# Fitting a nanobody to UPF0102 protein HYY90_01705

A tryptophan on a helix marks this site on UPF0102 protein HYY90_01705, from unclassified Candidatus Omnitrophota. Beyond it lie a proline-rich loop, a strand and the C-terminal tail. Every structure and binding outcome here is computed by a predictive model, not measured.

Target sequence: MATEPQRRLNGRTSSRQQLGARSEELAARVLTSRGYRIAARNVRYPVGELDLVAWDGDTLCFVEVRATSSSQWGGGLASITPDKRRRLIRAARWYLARGAEPPREVRFDVVAIQWDVPASPTSELVQGAFTAD

Starting nanobody: QVQLVESGGALVQPGGSLRLSCAASGFTSPIQLVRWYRQAPGKEREWVAGIIINLDYTSYEDSVEGRFTISRDDARNTVYLQMNSLKPEDTAVYYCAAYASDPSGRYRFYWGQGTQVTVSS

A model of the two together, with the target as the first chain:
Amino acid sequence: MATEPQRRLNGRTSSRQQLGARSEELAARVLTSRGYRIAARNVRYPVGELDLVAWDGDTLCFVEVRATSSSQWGGGLASITPDKRRRLIRAARWYLARGAEPPREVRFDVVAIQWDVPASPTSELVQGAFTAD
Amino acid sequence: QVQLVESGGALVQPGGSLRLSCAASGFTSPIQLVRWYRQAPGKEREWVAGIIINLDYTSYEDSVEGRFTISRDDARNTVYLQMNSLKPEDTAVYYCAAYASDPSGRYRFYWGQGTQVTVSS
């Protein structure tokens, strides 16, 4: 009773931050293993943030990274709320407003990562997780 | 059925002005942003200006800022590029590109065929 791991381990508060950073690193590796080329990371605008921007051939993908440390959250991790969808669409417009050549197509992807076994996470890439509807 | 048609390109003397139009038709969803590009003979296409529709946000490539102004007319579903103080270096085919979703909800850029601007010395 003298030690409570959650209160004494700065890591629990740090593990959510650490989980976020590790998740984005893993997502980038998942994408590059699938042939994507990373164009940008952690792009911030007043209207929203973009976790990863990456090319899948001639398609420019805005990739949202979703992660959980609990096995109880496994289902539905890849789904995106209507509010988050709107923010991603808005942030993507800011990204797309500049640059040398616009892509032919744009897609919104999700990398879902489950850290129920921290040293051995599982990941899922969902291409085209949502559209403009 | 989706079309973007550029117009207004002409031959003009240095220091002159032109207004280009990018007229949109056949879109099933609102256009979300428009970008102007230009391509001189033997050169790669370069971005010139952009506008995010329904925001007060316009942006310009450094060499045209202060000379070119992008604007829109929602009633005519048209975006304009006002070009002032034209220089021979502005000679190019000008293209507009529009970002919108297709009927299946996929986002993409649509392109016009271009309009020729020639600034003769």

Residues are numbered sequentially along each chain, without an antibody scheme. All changes are made to the best binder so far, called the template.

## The helix face and the tail

Problem: What is the expected affinity change for the G50H/L55F/Y57F/R108G variant?

Solution: A decrease. The binder docks differently: its CDR2 positions 55 and 57 leave target Trp94 for a patch around Arg93 and Leu96, and its His50 meets target Pro102. In CDR3, Gly108 forfeits the salt bridge to target Glu105. No single change can be blamed.

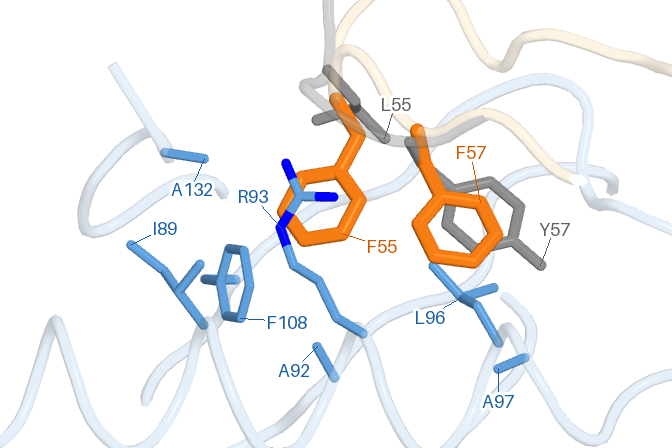
L55F/Y57F near target Arg93 and Leu96, with the old binder laid onto the new pose (old side chains gray, new ones orange, target residues blue). In every panel, a dashed line is a polar contact in that particular model; only those that persist from model to model count as bonds in the text.

Problem: How does I52F/L55D/S59G/F109N look for binding?

Solution: Poor; predicted binding deteriorates sharply. No reliable docking emerges. In the template, binder Ile52 and Leu55 rest on target Trp94, Ser59 on target Arg98, and Phe109 on target Leu96, Pro102 and Pro103. Aspartate and asparagine may suit the nonpolar surfaces badly.

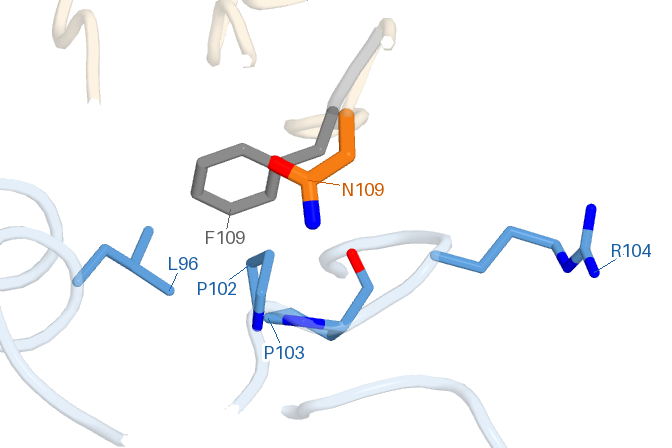
F109N laid onto the earlier pose, beside target Leu96, Pro102 and Pro103.

Problem: Does L33V/G105R/Y107L/R108L improve binding, or is it a liability?

Solution: It's a predicted liability. In CDR1, Val33 adds target Ala97, while in CDR3, Arg105 trades a backbone bond with target Ala132 for bonds to Gly128 and Ala129. Binder Leu107 loses target Ile89 and Phe108, and binder Leu108 cannot form the salt bridge. The losses apparently outweigh the gains.

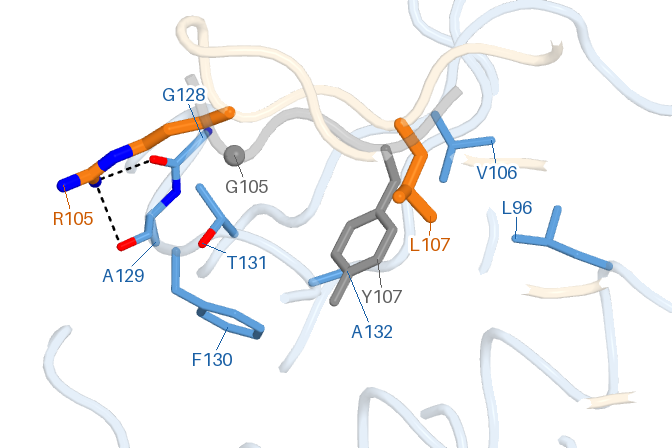
Y107L/G105R with target Val106 and the stretch from Gly128 to Ala132.

Problem: Does I52V render the binder less effective?

Solution: Yes, far less effective in the model. One carbon shorter, this CDR2 residue leaves target Trp94 and Ala97 for Arg93, and binder Leu55 also loses the tryptophan. This template may depend on that helix packing.

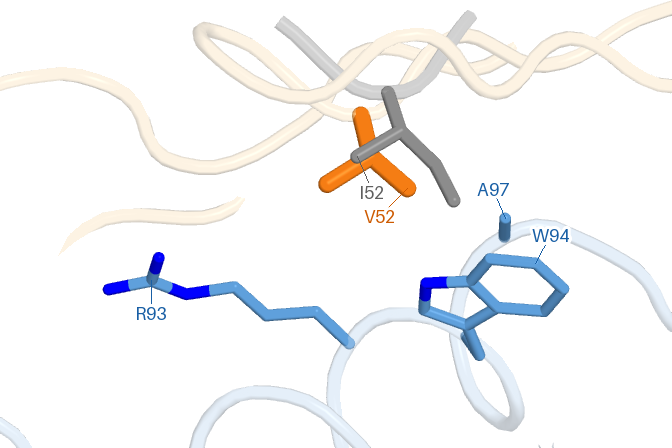
I52V beside target Arg93, Trp94 and Ala97.

Problem: The claim is that G50D/S101Y/G105E binds better than the template. Agree or disagree?

Solution: Disagree; it is expected to bind much worse. Its placement is uncertain. In the template, Gly50 grazes target Ala97, while Ser101 and Gly105 lie by target Ala132. Larger side chains may crowd these spots, and the new Glu105 could repel target Asp133.

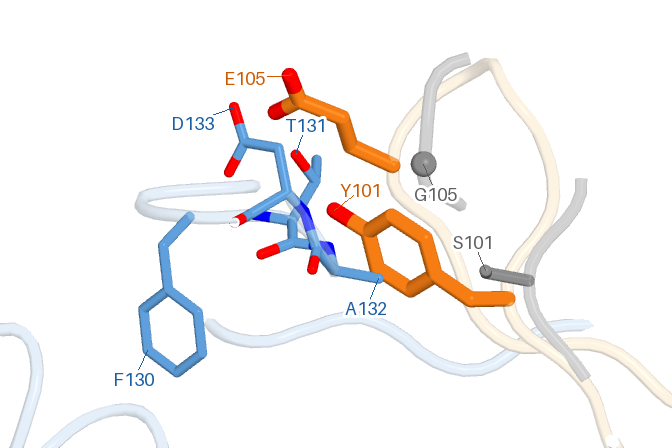
G105E/S101Y laid onto the earlier pose, near target Ala132 and Asp133.

## The proline loop and the adjoining helix

Problem: Does F109L leave affinity intact?

Solution: No, predicted affinity actually increases, and this variant becomes the template. In CDR3, Leu109 gives up target Leu96 and Pro103 but keeps Pro102 and the backbone bond to Arg104, which it now also leans against. Binder Leu33 and Ile52 gain helix contacts, so the smaller side chain may let the nanobody settle better.

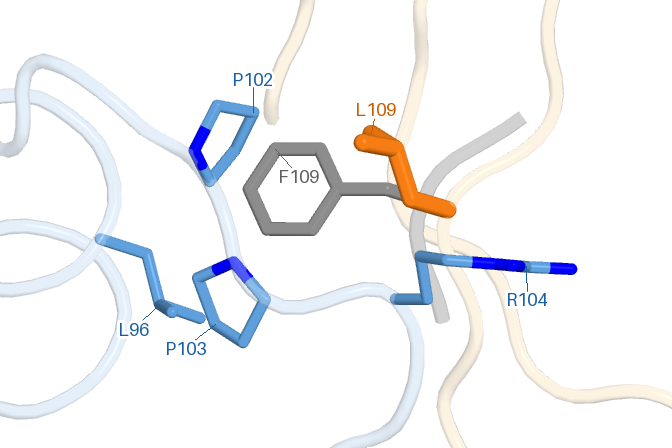
F109L with target Leu96, Pro102, Pro103 and Arg104.

Problem: What is the expected affinity change for N54G/L55S/R106I/Y107N?

Solution: A large decrease. The model cannot place this variant with confidence. Template Asn54 is marginal, but Leu55 covers target Trp94, Arg106 pairs with target Glu105, and Tyr107 lies against target Leu96 and Val106. Losing nonpolar bulk and a charge pair together is a plausible cause.

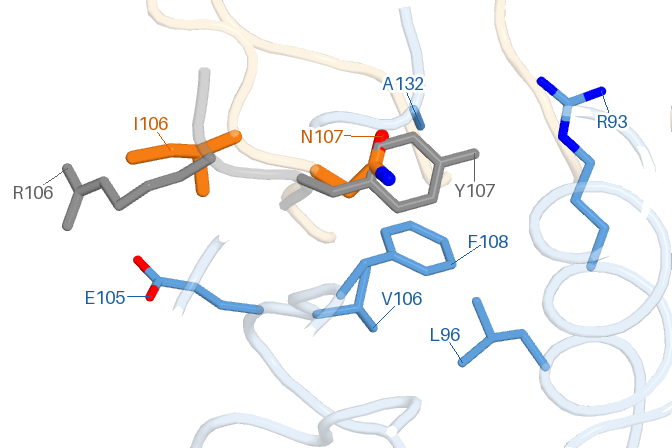
Y107N/R106I near target Leu96, Glu105 and Val106.

Problem: How does L33V look for binding?

Solution: Poor; modelled binding falls steeply. Binder Val33 keeps target Arg93 and Ala97 but no longer reaches Leu96, and binder Tyr107 loses its hydrogen bond to target Arg93. With these neighbours, valine may leave a gap over the helix.

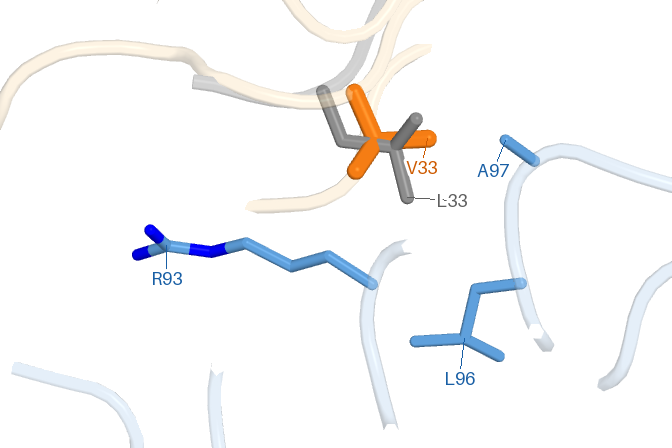
L33V facing target Arg93, Leu96 and Ala97.

Problem: Does Y57W/R106H/L109G improve binding, or is it a liability?

Solution: It's a severe liability in the prediction. No dependable complex results. Binder Gly109 has no side chain to offer target Pro102, His106 is a doubtful salt-bridge partner for target Glu105, and Trp57 adds bulk beside target Trp94. Any of these could contribute.

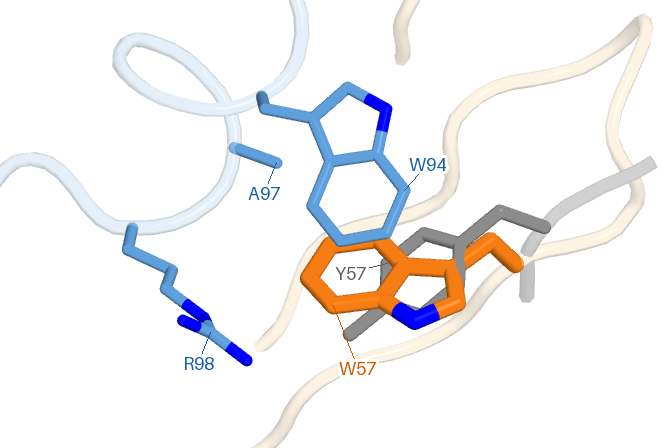
Y57W beside target Trp94, Ala97 and Arg98.

Problem: With Leu109 in the template, does I52V render the binder less effective?

Solution: No; it is predicted to be about equally effective. Binder Val52 again loses target Trp94 and Ala97, but this time binder Leu55 stays on the tryptophan. That may explain why the same change is now tolerated.

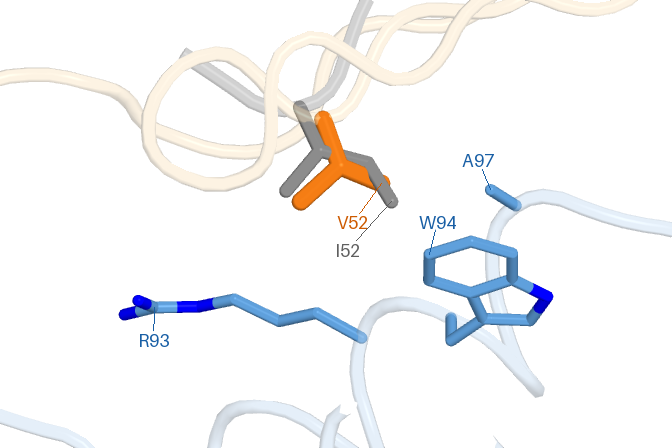
I52V with target Arg93, Trp94 and Ala97.

## The strand and its flanks

Problem: The claim is that L55M/Y57E/R106Y/L109E outperforms the template. Agree or disagree?

Solution: Disagree; computed binding is far worse. The docking is too uncertain to read. Glutamates replace binder residues that covered target Trp94 and Pro102, while Tyr106 removes the positive partner of target Glu105. Burying negative charge here is probably costly.

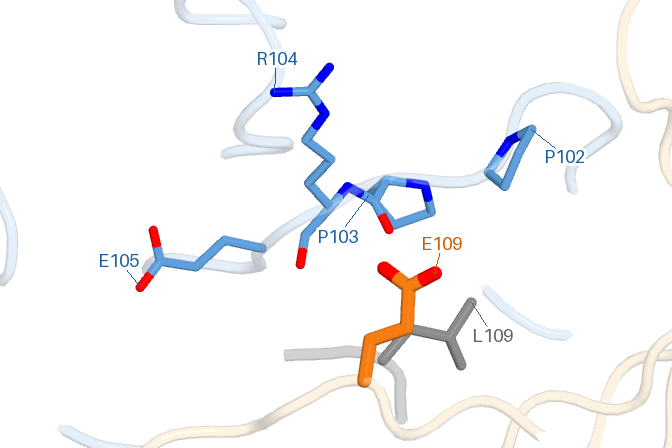
L109E near target Pro102, Arg104 and Glu105.

Problem: Does R35K/L55I/Y107I/L109Q leave affinity intact?

Solution: No, predicted affinity drops heavily. In CDR1, Lys35 loses the hydrogen bond to target Ala97's backbone. Binder Ile55 keeps only target Trp94, Ile107 loses target Arg93 and Leu96, and Gln109 leaves target Pro102 while bonding to Pro103's backbone. Thinner packing at several spots may be responsible.

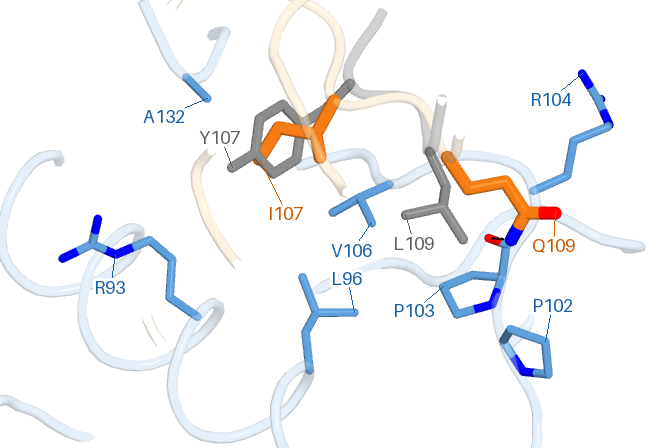
Y107I/L109Q with target Leu96, Pro102, Pro103 and Val106.

Problem: What is the expected affinity change for Y107L alone?

Solution: A large decrease. Binder Leu107 retains the backbone bond to target Val106 but loses the hydrogen bond to Arg93 and the contact with Leu96. Binder Tyr99 also slips off target Val106. This template seems to rely on tyrosine's reach.

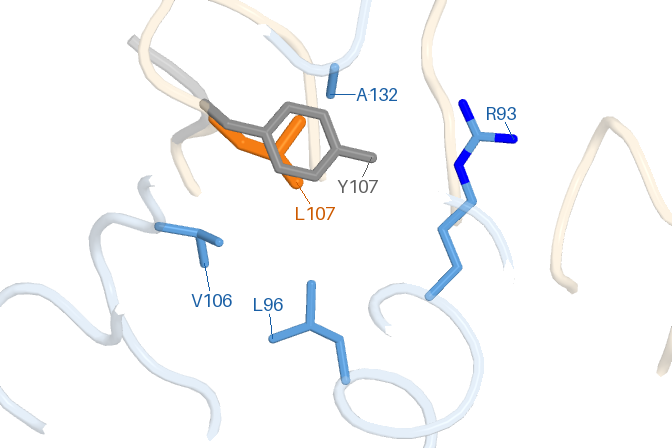
Y107L among target Arg93, Leu96, Val106 and Ala132.

Problem: How does Q32E/N54G/R108G look for binding?

Solution: Poor; predicted binding deteriorates greatly. In CDR1, Glu32 still touches target Arg93 but gains no salt bridge, and binder Gly54 makes no lasting contact. Binder Gly108 surrenders both packing and charge pairing with target Glu105. The glycines may also loosen their loops.

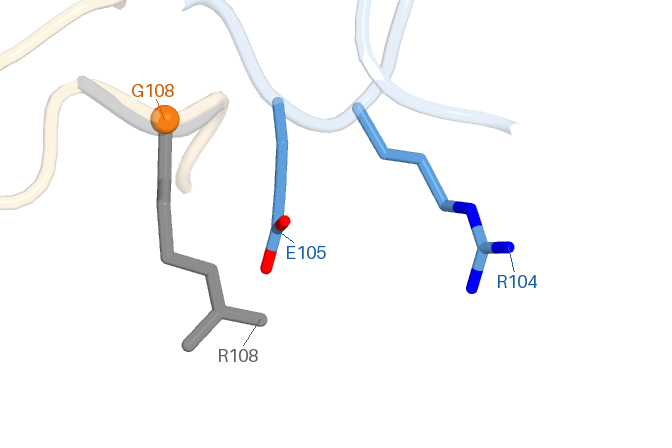
R108G beside target Arg104 and Glu105.

Problem: Does L33V/L55T/Y99F/R108L improve binding, or is it a liability?

Solution: It improves predicted binding, and all four changes enter the template. Binder Val33 reaches target Leu96 this time, while binder Thr55 leaves the interface. In CDR3, Phe99 keeps target Leu96, Pro103 and Val106 without tyrosine's hydrogen bond, and Leu108 rests on target Glu105 without a salt bridge. Framework Tyr37 and Trp47 gain contacts with the target loop, which may offset those losses, though no change is isolated as the cause.

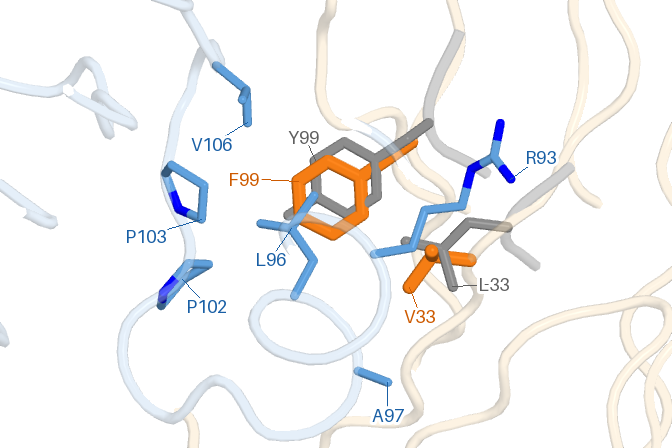
Y99F/L33V around target Leu96, Ala97, Pro103 and Val106.

## CDR3 between tail and loop

Problem: Does S101L/G105K/Y107L render the binder less effective?

Solution: No, more effective in the model, so these changes join the template. Binder positions 101 and 105 previously just brushed the tail. Now Leu101 lies against target Ala132 and Asp133, and Lys105 forms a salt bridge with that aspartate. Binder Leu107 keeps its backbone bond to target Val106, while binder Arg106 loses its salt bridge. The new hold on the tail plausibly explains the gain.

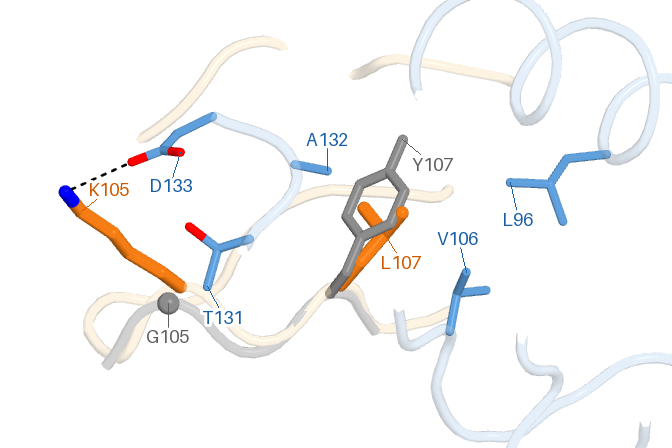
Y107L/G105K with target Val106, Thr131 and Asp133.

Problem: The claim is that L109I binds better than the template. Agree or disagree?

Solution: Disagree; the prediction is about equal. Binder Ile109 shifts from target Pro102 and Pro103 onto Arg104 and preserves the backbone bond there. Either aliphatic shape appears adequate.

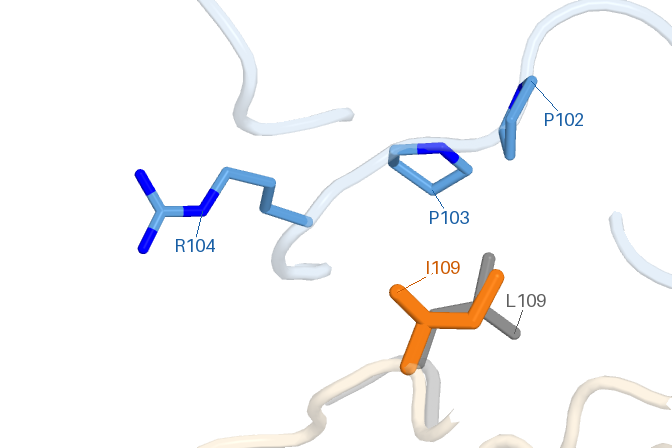
L109I beside target Pro102, Pro103 and Arg104.

## The whole interface

The best design carries L33V/L55T/Y99F/S101L/G105K/Y107L/R108L/F109L. Its complex is confidently modelled, and it is predicted to bind far better than the starting nanobody.

Final sequence: QVQLVESGGALVQPGGSLRLSCAASGFTSPIQVVRWYRQAPGKEREWVAGIIINTDYTSYEDSVEGRFTISRDDARNTVYLQMNSLKPEDTAVYYCAAFALDPSKRLLLYWGQGTQVTVSS

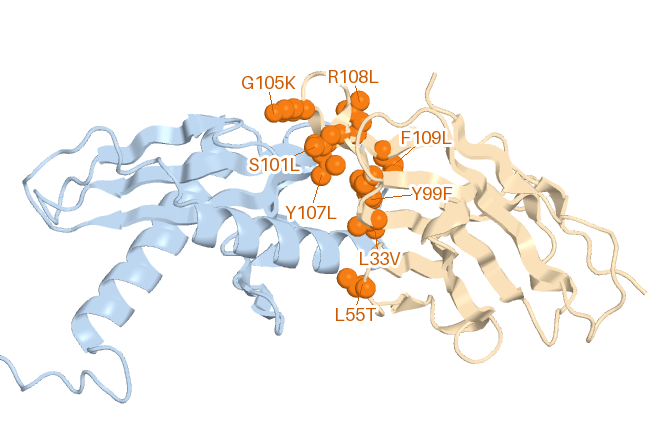
The final complex, with the target pale blue, the binder pale orange and side chains that differ from the start as orange spheres.

The predictions favor a CDR3 whose backbone pairs with target Arg104 and Val106 through binder positions 109 and 107. At 109, leucine beats phenylalanine and isoleucine does about as well as leucine. Binder Leu101 and Lys105, tested only together with Y107L, offer nonpolar bulk and positive charge to the target's acidic tail end.

On the helix, they favor nonpolar cover for target Leu96 from binder positions 33 and 99, and for target Trp94 and Ala97 from positions 52 and 57. Binder Arg35 and Tyr37 hydrogen-bond to the target backbone where the helix runs into the loop, with framework Trp47 and Trp111 resting alongside.

The predictions discourage glycine at binder position 108, glycine or polar residues at 109, and acidic residues facing target Trp94, although each appears only in combined changes. Shortening binder positions 33, 52 or 107 calls for care: each is costly alone in one template yet acceptable with different neighbours.